Biochemist: Which surface of the target does this binder cover? We have a DUF3969 family protein from Paenibacillus, possibly a single domain of it, and a 79-residue minibinder.

Target: MESKVMFKIILESVNGEQLDQVFEEGNVKYLQQNEDKFEMLGELSTCSYDVYSSKDMDMLILELVRLKEMPLDSNEIKHIEEIISLADKCKNIENIRLIITPF

Starting binder: NAIAERRRRILETFVENFLEAYPDVAEGASEEELRRRMRAPREKLLRGLAAAGRAEPEDLDFLASDEGQQVVVRLYLAQ

Backbone model:
């Protein structure tokens, strides 16, 4: 039976205003990683909200760049690049945050 | 009412996602094993909801309470 669970990656002001969102069916399969190789991606949960601030973005971007080295198809790579773009915005704009959640 | 519906929807999504993440539990865990296995993910959900601003303090209090846990167990048993 196919899973309908997918991560939404949401860029938000600290006041709760949603600024942008990306998601892709099936992205849990490659975004949720083992904690042995990935600290941040290894802690992603399909049962919670993972909330990050600008100070977390250097590590998240590093891990997403590393993730692209895995055998992924072009759509998966494109999605990861979209997430890096949101992380870049979160890094460079104060008072916004990035949320990863399937809720 | 709207508050009860919001709380219920959060817990329904949690149970669905939990069972998919832990297929051994989905095959028929006892209530005791279910409560034990859900402890850490449930605590993480409460922290995540608070951090994301997705729940009012009263909702967090309910979700953390014994009553909230009973709702989760009932939703699991209804699966």
């Amino acid at each position: 039976m196919e899973s309908k669970v997918m991560f939404k990656i949401i860029l938000e002001s600290v006041n709760g205003e949603q600024l942008d969102q990306v998601f892709e069916e099936g992205n849990v399969k490659y975004l949720q990683q083992n904690e042995d190789k990935f600290e941040m991606l290894g802690e992603l949960s399909t049962c919670s909200y993972d909330v990050y601030s600008s100070k977390d973005m250097d590590m998240l971007i590093l891990e997403l760049v590393r993730l692209k080295e895995m055998p992924l198809d072009s759509n998966e790579i494109k999605h990861i690049e979209e997430i890096i773009s949101l992380a870049d915005k979160c890094k460079n704009i104060e008072n916004i945050r990035l949320i990863i959640t399937p809720f | 009412n709207a508050i009860a519906e919001r709380r219920r929807r959060i817990l329904e999504t949690f149970v669905e996602n939990f069972l998919e993440a832990y297929p051994d539990v989905a095959e028929g865990a006892s209530e005791e094993e279910l409560r034990r296995r859900m402890r850490a993910p449930r605590e993480k959900l409460l922290r995540g909801l608070a951090a994301a601003g997705r729940a009012e303090p009263e909702d967090l209090d309910f979700l953390a309470s014994d009553e909230g846990q009973q709702v989760v167990v009932r939703l699991y048993l209804a699966q």

Structural biologist: Mostly loops, with some neighbouring strands. The binder's first helix lies across target S3, V5, T46, C47 and F103. Its third helix and the following loop run from target E43 past Y49 to E12 and R97. Every structure and every verdict on binding here is computed, not measured. Each step is compared with the parent, the best design so far.

Biochemist: Binder A52 rests against target Y49, its backbone hydrogen-bonded to target R97, while binder R74 has no steady contact. Say we engineer in A52S/R74E. Gain, loss or no real change?

Structural biologist: A predicted gain, so this becomes the parent. Serine keeps alanine's contacts, E74 stays off the target, and binder F18 now meets target C47. The contacts don't reveal which swap helps.

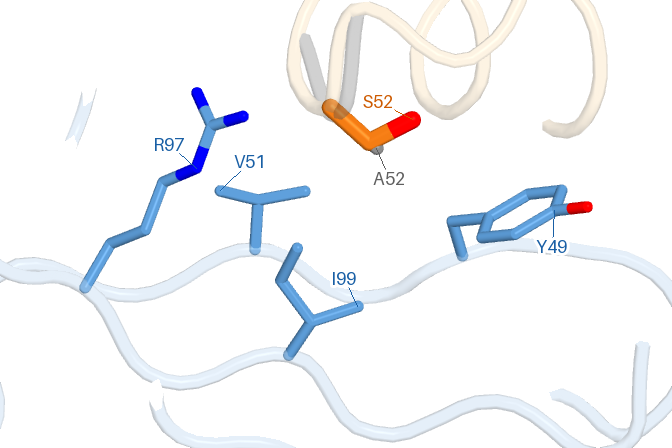
A52S beside target Y49, V51, R97 and I99, with the old side chain gray, the new one orange and target residues blue. Throughout, dashed lines are the polar contacts of just the one model drawn; a bond that most other predictions lack is treated as absent in the text.

Biochemist: Binder N17 touches target V5 and T46, hydrogen-bonding to the latter's backbone. Binder K44 lies along target S45 and S48, hydrogen-bonds to E43 and S48, and forms a salt bridge with D50. Would N17K/K44N bind more weakly or more strongly?

Structural biologist: Far more weakly, the prediction says, with no reliable placement on the target. Asparagine lacks lysine's reach and charge, and lysine may overshoot the close backbone partner of position 17. Either could be responsible.

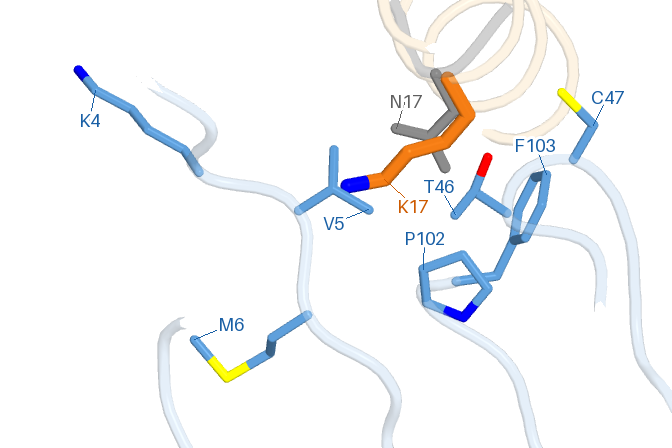
N17K laid onto the earlier design's pose, near target V5, T46, C47 and F103.

Biochemist: Does T13I/G28D/S52A make it stick better? Binder T13 touches target F103, G28 has no steady partner, and S52 contacts target Y49 and R97.

Structural biologist: No, modelled binding is much worse. The swapped positions keep their contacts, but binder F14 loses target F103 and binder F18 loses target C47. The larger isoleucine might disturb the fit around F103, though three swaps share the result.

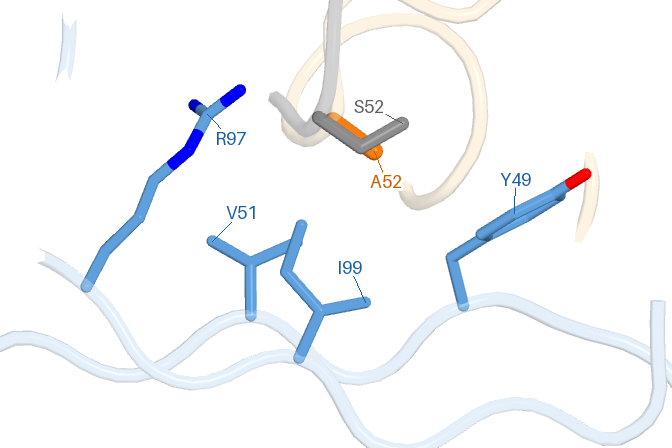
S52A with target Y49, V51, R97 and I99.

Biochemist: Besides N17 at target T46, binder E20 hydrogen-bonds to target S3 and touches V5. Binder A51 sits against target V51, its backbone bonded to R97. What is the impact of N17S/E20Q/A51V?

Structural biologist: Predicted binding strength drops sharply, and the pose becomes uncertain. Serine may fall short of the target backbone, glutamine gives up a charged hydrogen-bond acceptor, and branched valine may crowd a close approach.

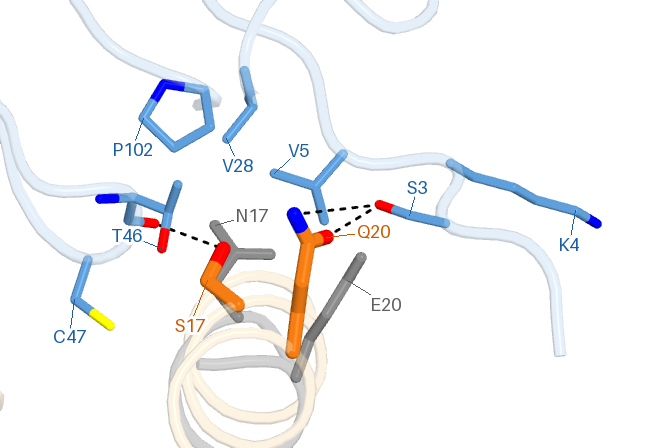
N17S/E20Q near target S3, V5, T46 and C47.

Biochemist: Binder E32 and V73 have no lasting contact with the target. Does E32A/V73I gain or lose affinity?

Structural biologist: Neither; predicted affinity is about unchanged, and the parent stays. Both new side chains also remain off the interface, which probably explains the tolerance.

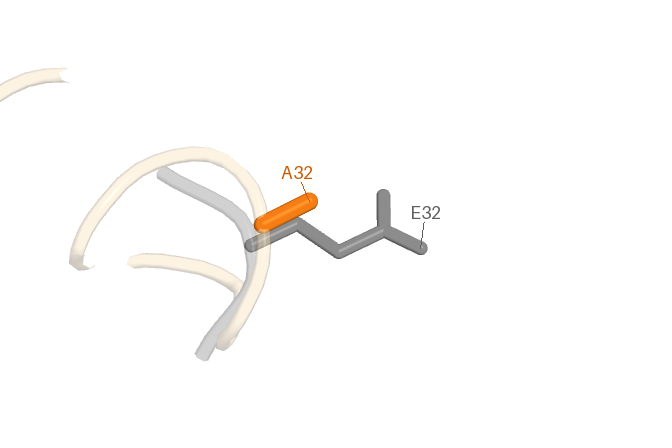
E32A, with no target residue close enough to be drawn.

Biochemist: Binder F14 nestles against target C47 and F103, and binder L49 against target Y49. Should I expect a boost from F14Y/L49F?

Structural biologist: No, expect a steep decline, with no dependable pose. Tyrosine brings a hydroxyl into a nonpolar contact, where it may find no partner, and phenylalanine needs more room than leucine.

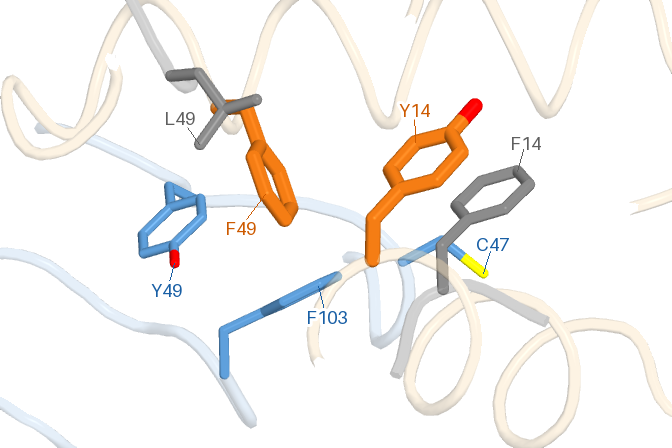
F14Y/L49F laid onto the earlier design's pose, by target C47, Y49 and F103.

Biochemist: Binder L45 touches both target Y49 and F103, while N17 and E20 bond to target T46 and S3. Say we build N17Y/E20W/L45Q. Gain or loss?

Structural biologist: A large predicted loss, with no convincing docking. Two hydrogen-bonding residues become bulky rings, and a leucine between aromatics turns polar. Plausibly both kinds of patch get the wrong chemistry.

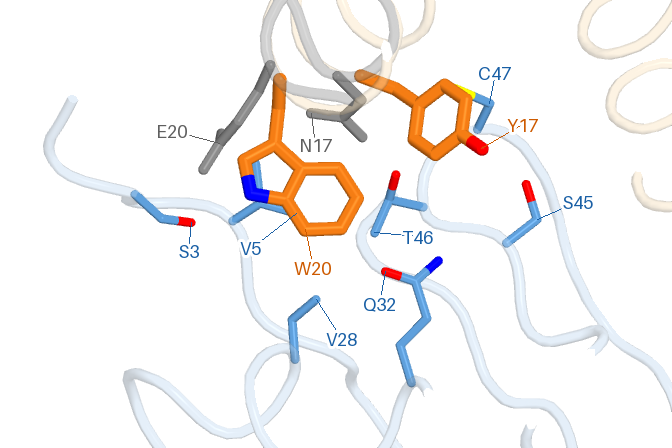
N17Y/E20W laid onto the earlier design's pose, near target S3, V5, T46 and C47.

Biochemist: Binder F18 contacts target C47, and binder G48 just grazes target S48, Y49 and V51. Would F18Y/G48A be weaker or stronger?

Structural biologist: Much weaker, most likely; the model cannot settle on a complex. Glycine may let the helix lie so close to the target that even a methyl intrudes, although the added hydroxyl at 18 could also matter.

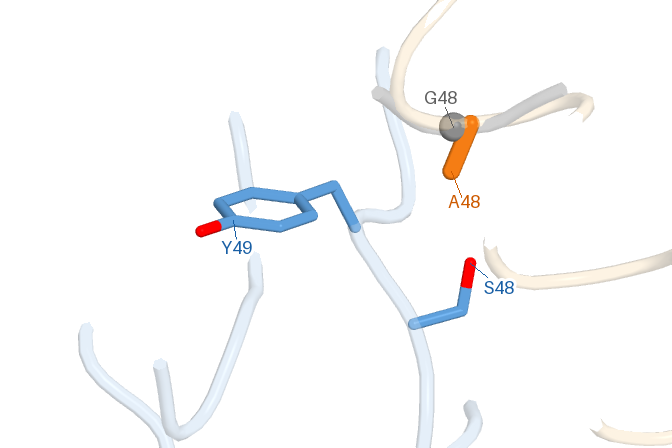
G48A laid onto the earlier design's pose, beside target S48 and Y49.

Biochemist: Does E20R/L45F improve things? It replaces the glutamate at target S3 and V5 and the leucine at target Y49 and F103.

Structural biologist: No, predicted binding is worse. R20 keeps target V5 but loses S3, and F45 keeps F103 while trading Y49 for C47. Binder F14 loses target F103, and binder N17 picks it up, giving up V5 and the T46 hydrogen bond. The larger ring may be displacing its neighbours, with arginine a poor replacement for an acceptor.

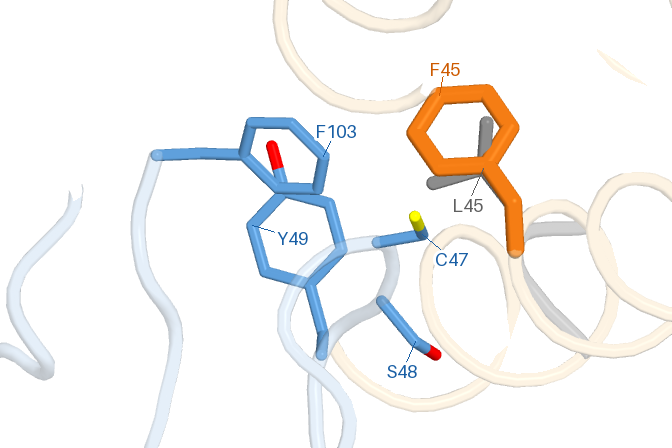
L45F among target C47, S48, Y49 and F103.

Biochemist: What does T13V/K44N do to binding strength? T13 adjoins target F103, and K44 ties together target E43, S48 and D50.

Structural biologist: It falls greatly in the prediction, and no clear pose emerges. Valine is nearly threonine's shape, and K44N has now fared badly in two combinations, so I suspect the missing lysine.

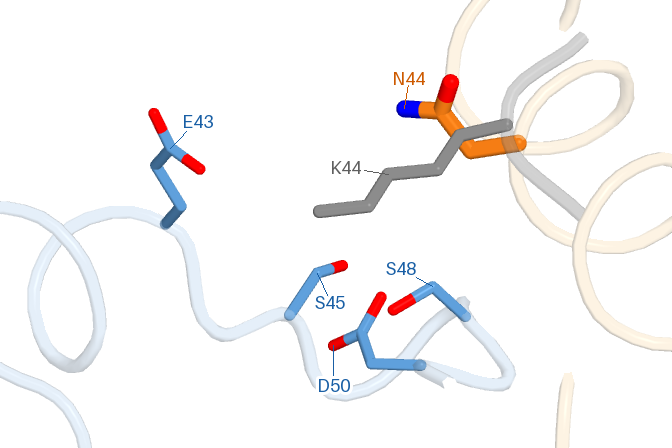
K44N with target E43, S45, S48 and D50.

Biochemist: Binder R54 forms a salt bridge with target E12 and leans on Y49, close to the like-charged R97. L45 spans target Y49 and F103. Does L45I/R54T gain or lose affinity?

Structural biologist: It is predicted to lose a great deal, with its position on the target unresolved. Threonine removes a possible repulsion but cannot make the salt bridge. Isoleucine branches nearer the backbone than leucine and may fit the aromatics poorly.

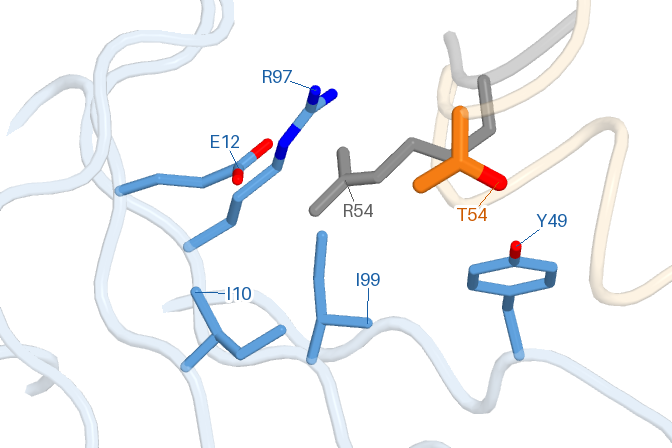
R54T laid onto the earlier design's pose, near target E12, Y49 and R97.

Biochemist: Binder T13, L45 and L49 together cover target F103 and Y49. Should T13L/L45Y/L49W boost binding?

Structural biologist: No, expect a severe decline, without a trustworthy pose. All three side chains grow, and I infer that this patch has little spare room.

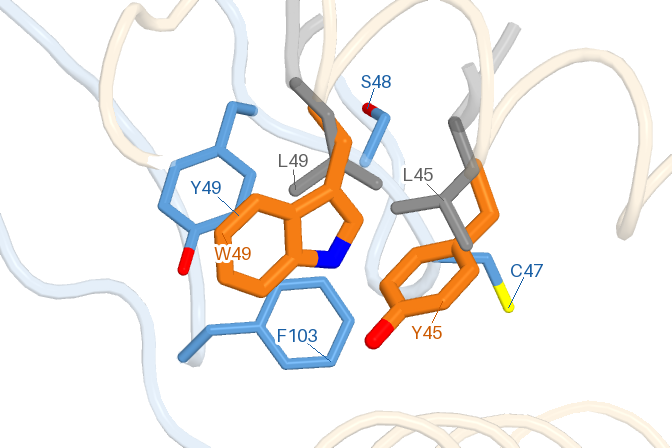
L45Y/L49W by target C47, S48, Y49 and F103.

Biochemist: Say we make G48A/S52A, changing the glycine that brushes target S48, Y49 and V51 and the serine at Y49 and R97. Gain, loss or neither?

Structural biologist: A heavy predicted loss, and the binder again has no secure placement. The starting design docks with alanine at 52, so suspicion falls on the methyl at 48.

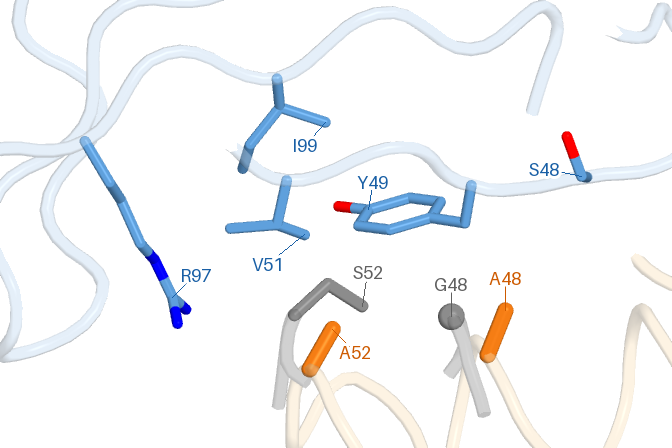
G48A/S52A with target S48, Y49, V51 and R97.

Biochemist: Binder R7 and L19 have no steady partners on the target, and S52 meets target Y49 and R97. Would R7F/L19A/S52A be weaker or stronger?

Structural biologist: Stronger, by the prediction, and it becomes the parent. A52 keeps serine's contacts, while F7 and A19 stay off the target. Binder I10 now reaches target F103, whereas binder F18 leaves target C47 and binder E20 leaves target V5. The first helix may sit slightly differently, but the contacts don't establish a cause. Serine at 52 is evidently dispensable.

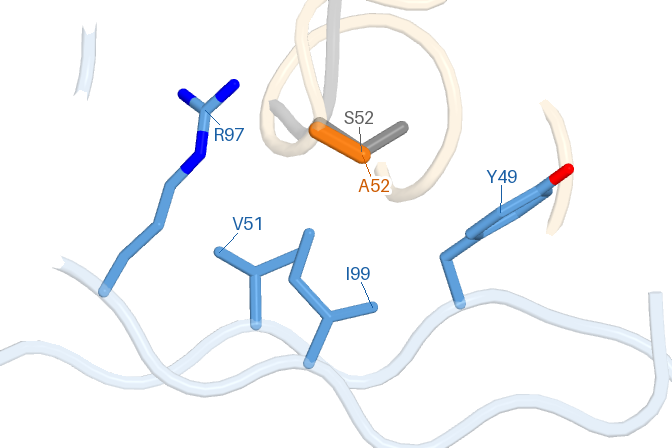
S52A next to target Y49, V51, R97 and I99.

Biochemist: Does T13P/E20K/R54M make this parent stick better? T13 touches target F103, E20 bonds to S3, and R54 pairs with E12 beside Y49.

Structural biologist: No, computed binding is worse. P13 still touches target F103, but binder I10 and F14 lose it, perhaps because proline distorts the helix. K20 only skims target E2 and V5, and M54 keeps Y49 without the salt bridge. Binder N17 also lies less closely against target T46, while binder L45 adds target S48. The lost polar bonds probably contribute.

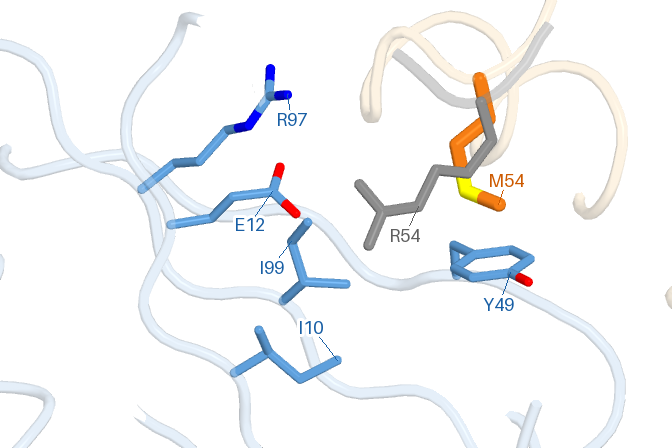
R54M with target E12, Y49, R97 and I99.

Biochemist: Binder A51 and A52 touch target V51 and Y49 respectively, and both backbones bond to R97. What is the impact of A51I/A52F?

Structural biologist: Predicted strength decreases drastically, leaving no credible pose. Large side chains probably hold the end of the helix too far away for those backbone bonds.

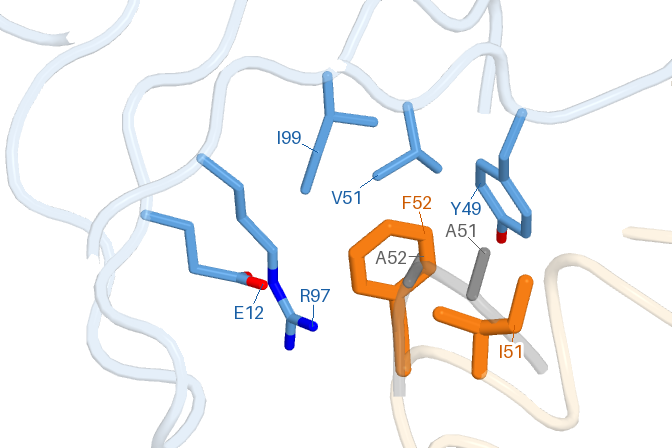
A51I/A52F near target Y49, V51, R97 and I99.

Biochemist: K44R/A51S/A52N changes those same alanines and the lysine at target E43, S48 and D50. Does it gain or lose affinity?

Structural biologist: It loses heavily in the model, and the docking is doubtful. Arginine keeps the charge but has a different reach and shape, while the other swaps put polar groups against target V51 and Y49. Any of them might spoil the fit.

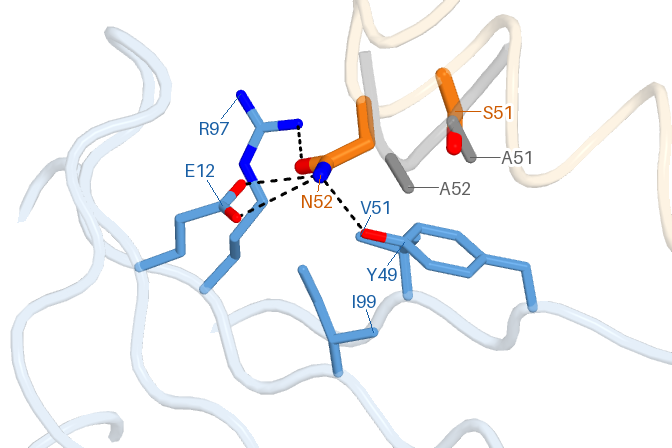
A51S/A52N near target Y49, V51, R97 and I99.

Biochemist: Binder A21 has a glancing contact with target T46, L49 rests on target Y49, and A51 on target V51. Should I expect A21G/L49F/A51M to boost binding?

Structural biologist: No, expect a large decline. G21 has no steady contact, while F49 and M51 keep their partners. Binder K44 loses target S45 and its backbone bond to S48. Binder L45 exchanges target Y49 for S48, and binder R54 gains a hydrogen bond to Y49. The extra bulk seems to fit only by shifting the third helix.

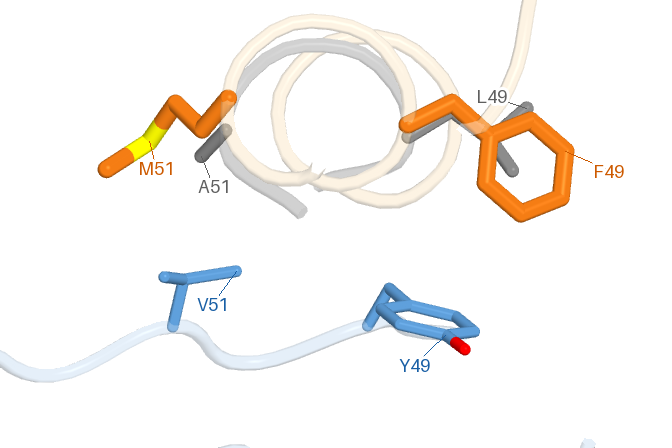
L49F/A51M against target Y49 and V51.

Biochemist: Binder F14 contacts target C47 and F103, K44 bridges to target D50, and G53 lightly brushes target R97. Say we introduce F14A/K44M/G53A. Gain, loss or no real change?

Structural biologist: A major predicted loss, with no well-defined complex. The ring at 14 and the charge at 44 disappear together, and alanine may restrict the loop after the third helix. Their shares cannot be separated.

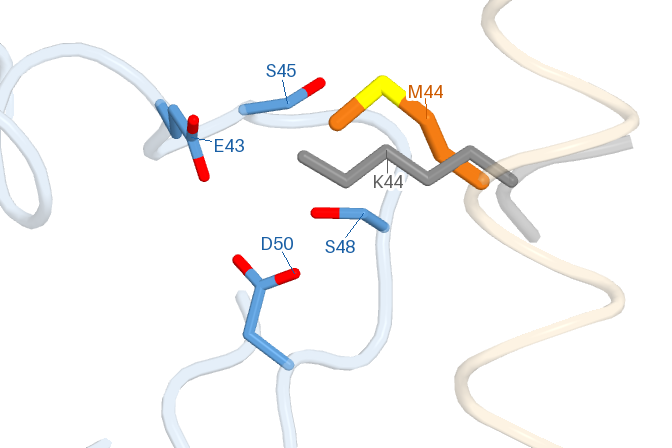
K44M with target E43, S45, S48 and D50.

Biochemist: Which design comes out best overall?

Structural biologist: The one carrying R7F/L19A/R74E, with position 52 back at alanine. Its modelled interface is confident and its predicted binding far better than the start's, although none of those swaps makes steady contact with the target.

Final binder: NAIAERFRRILETFVENFAEAYPDVAEGASEEELRRRMRAPREKLLRGLAAAGRAEPEDLDFLASDEGQQVVVELYLAQ

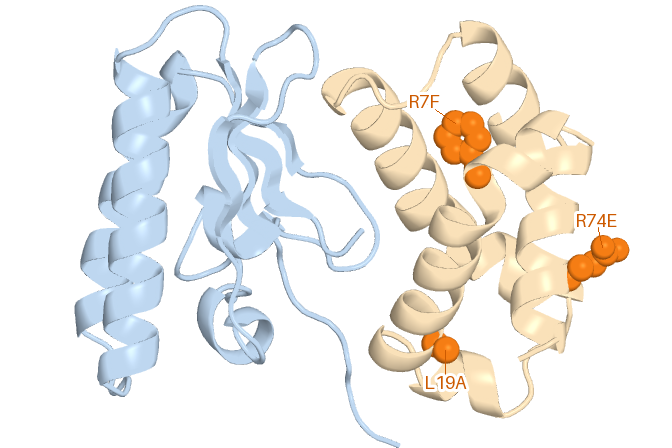
The whole final complex, with the target pale blue, the binder pale orange and side chains that differ from the start as orange spheres.

Biochemist: So what does this target want from a binder?

Structural biologist: The predictions favor a closely fitted nonpolar centre with polar anchors around it. Binder I10, T13, F14 and L45 gather around target F103, with F14 also on C47, and the leucines at 45 and 49 meet target Y49. They favor small residues where the third helix comes close: glycine at 48, alanine at 51, and alanine or serine at 52, beside the backbone bonds to target R97. For anchors they favor asparagine at 17 for the target T46 backbone, glutamate at 20 for S3, lysine at 44 for E43, S48 and D50, and arginine at 54 for E12.

These preferences are inferred from swaps made in combination, so none is isolated. Still, the predictions argue against enlarging the central side chains, making them polar, or removing or reversing the anchoring charges.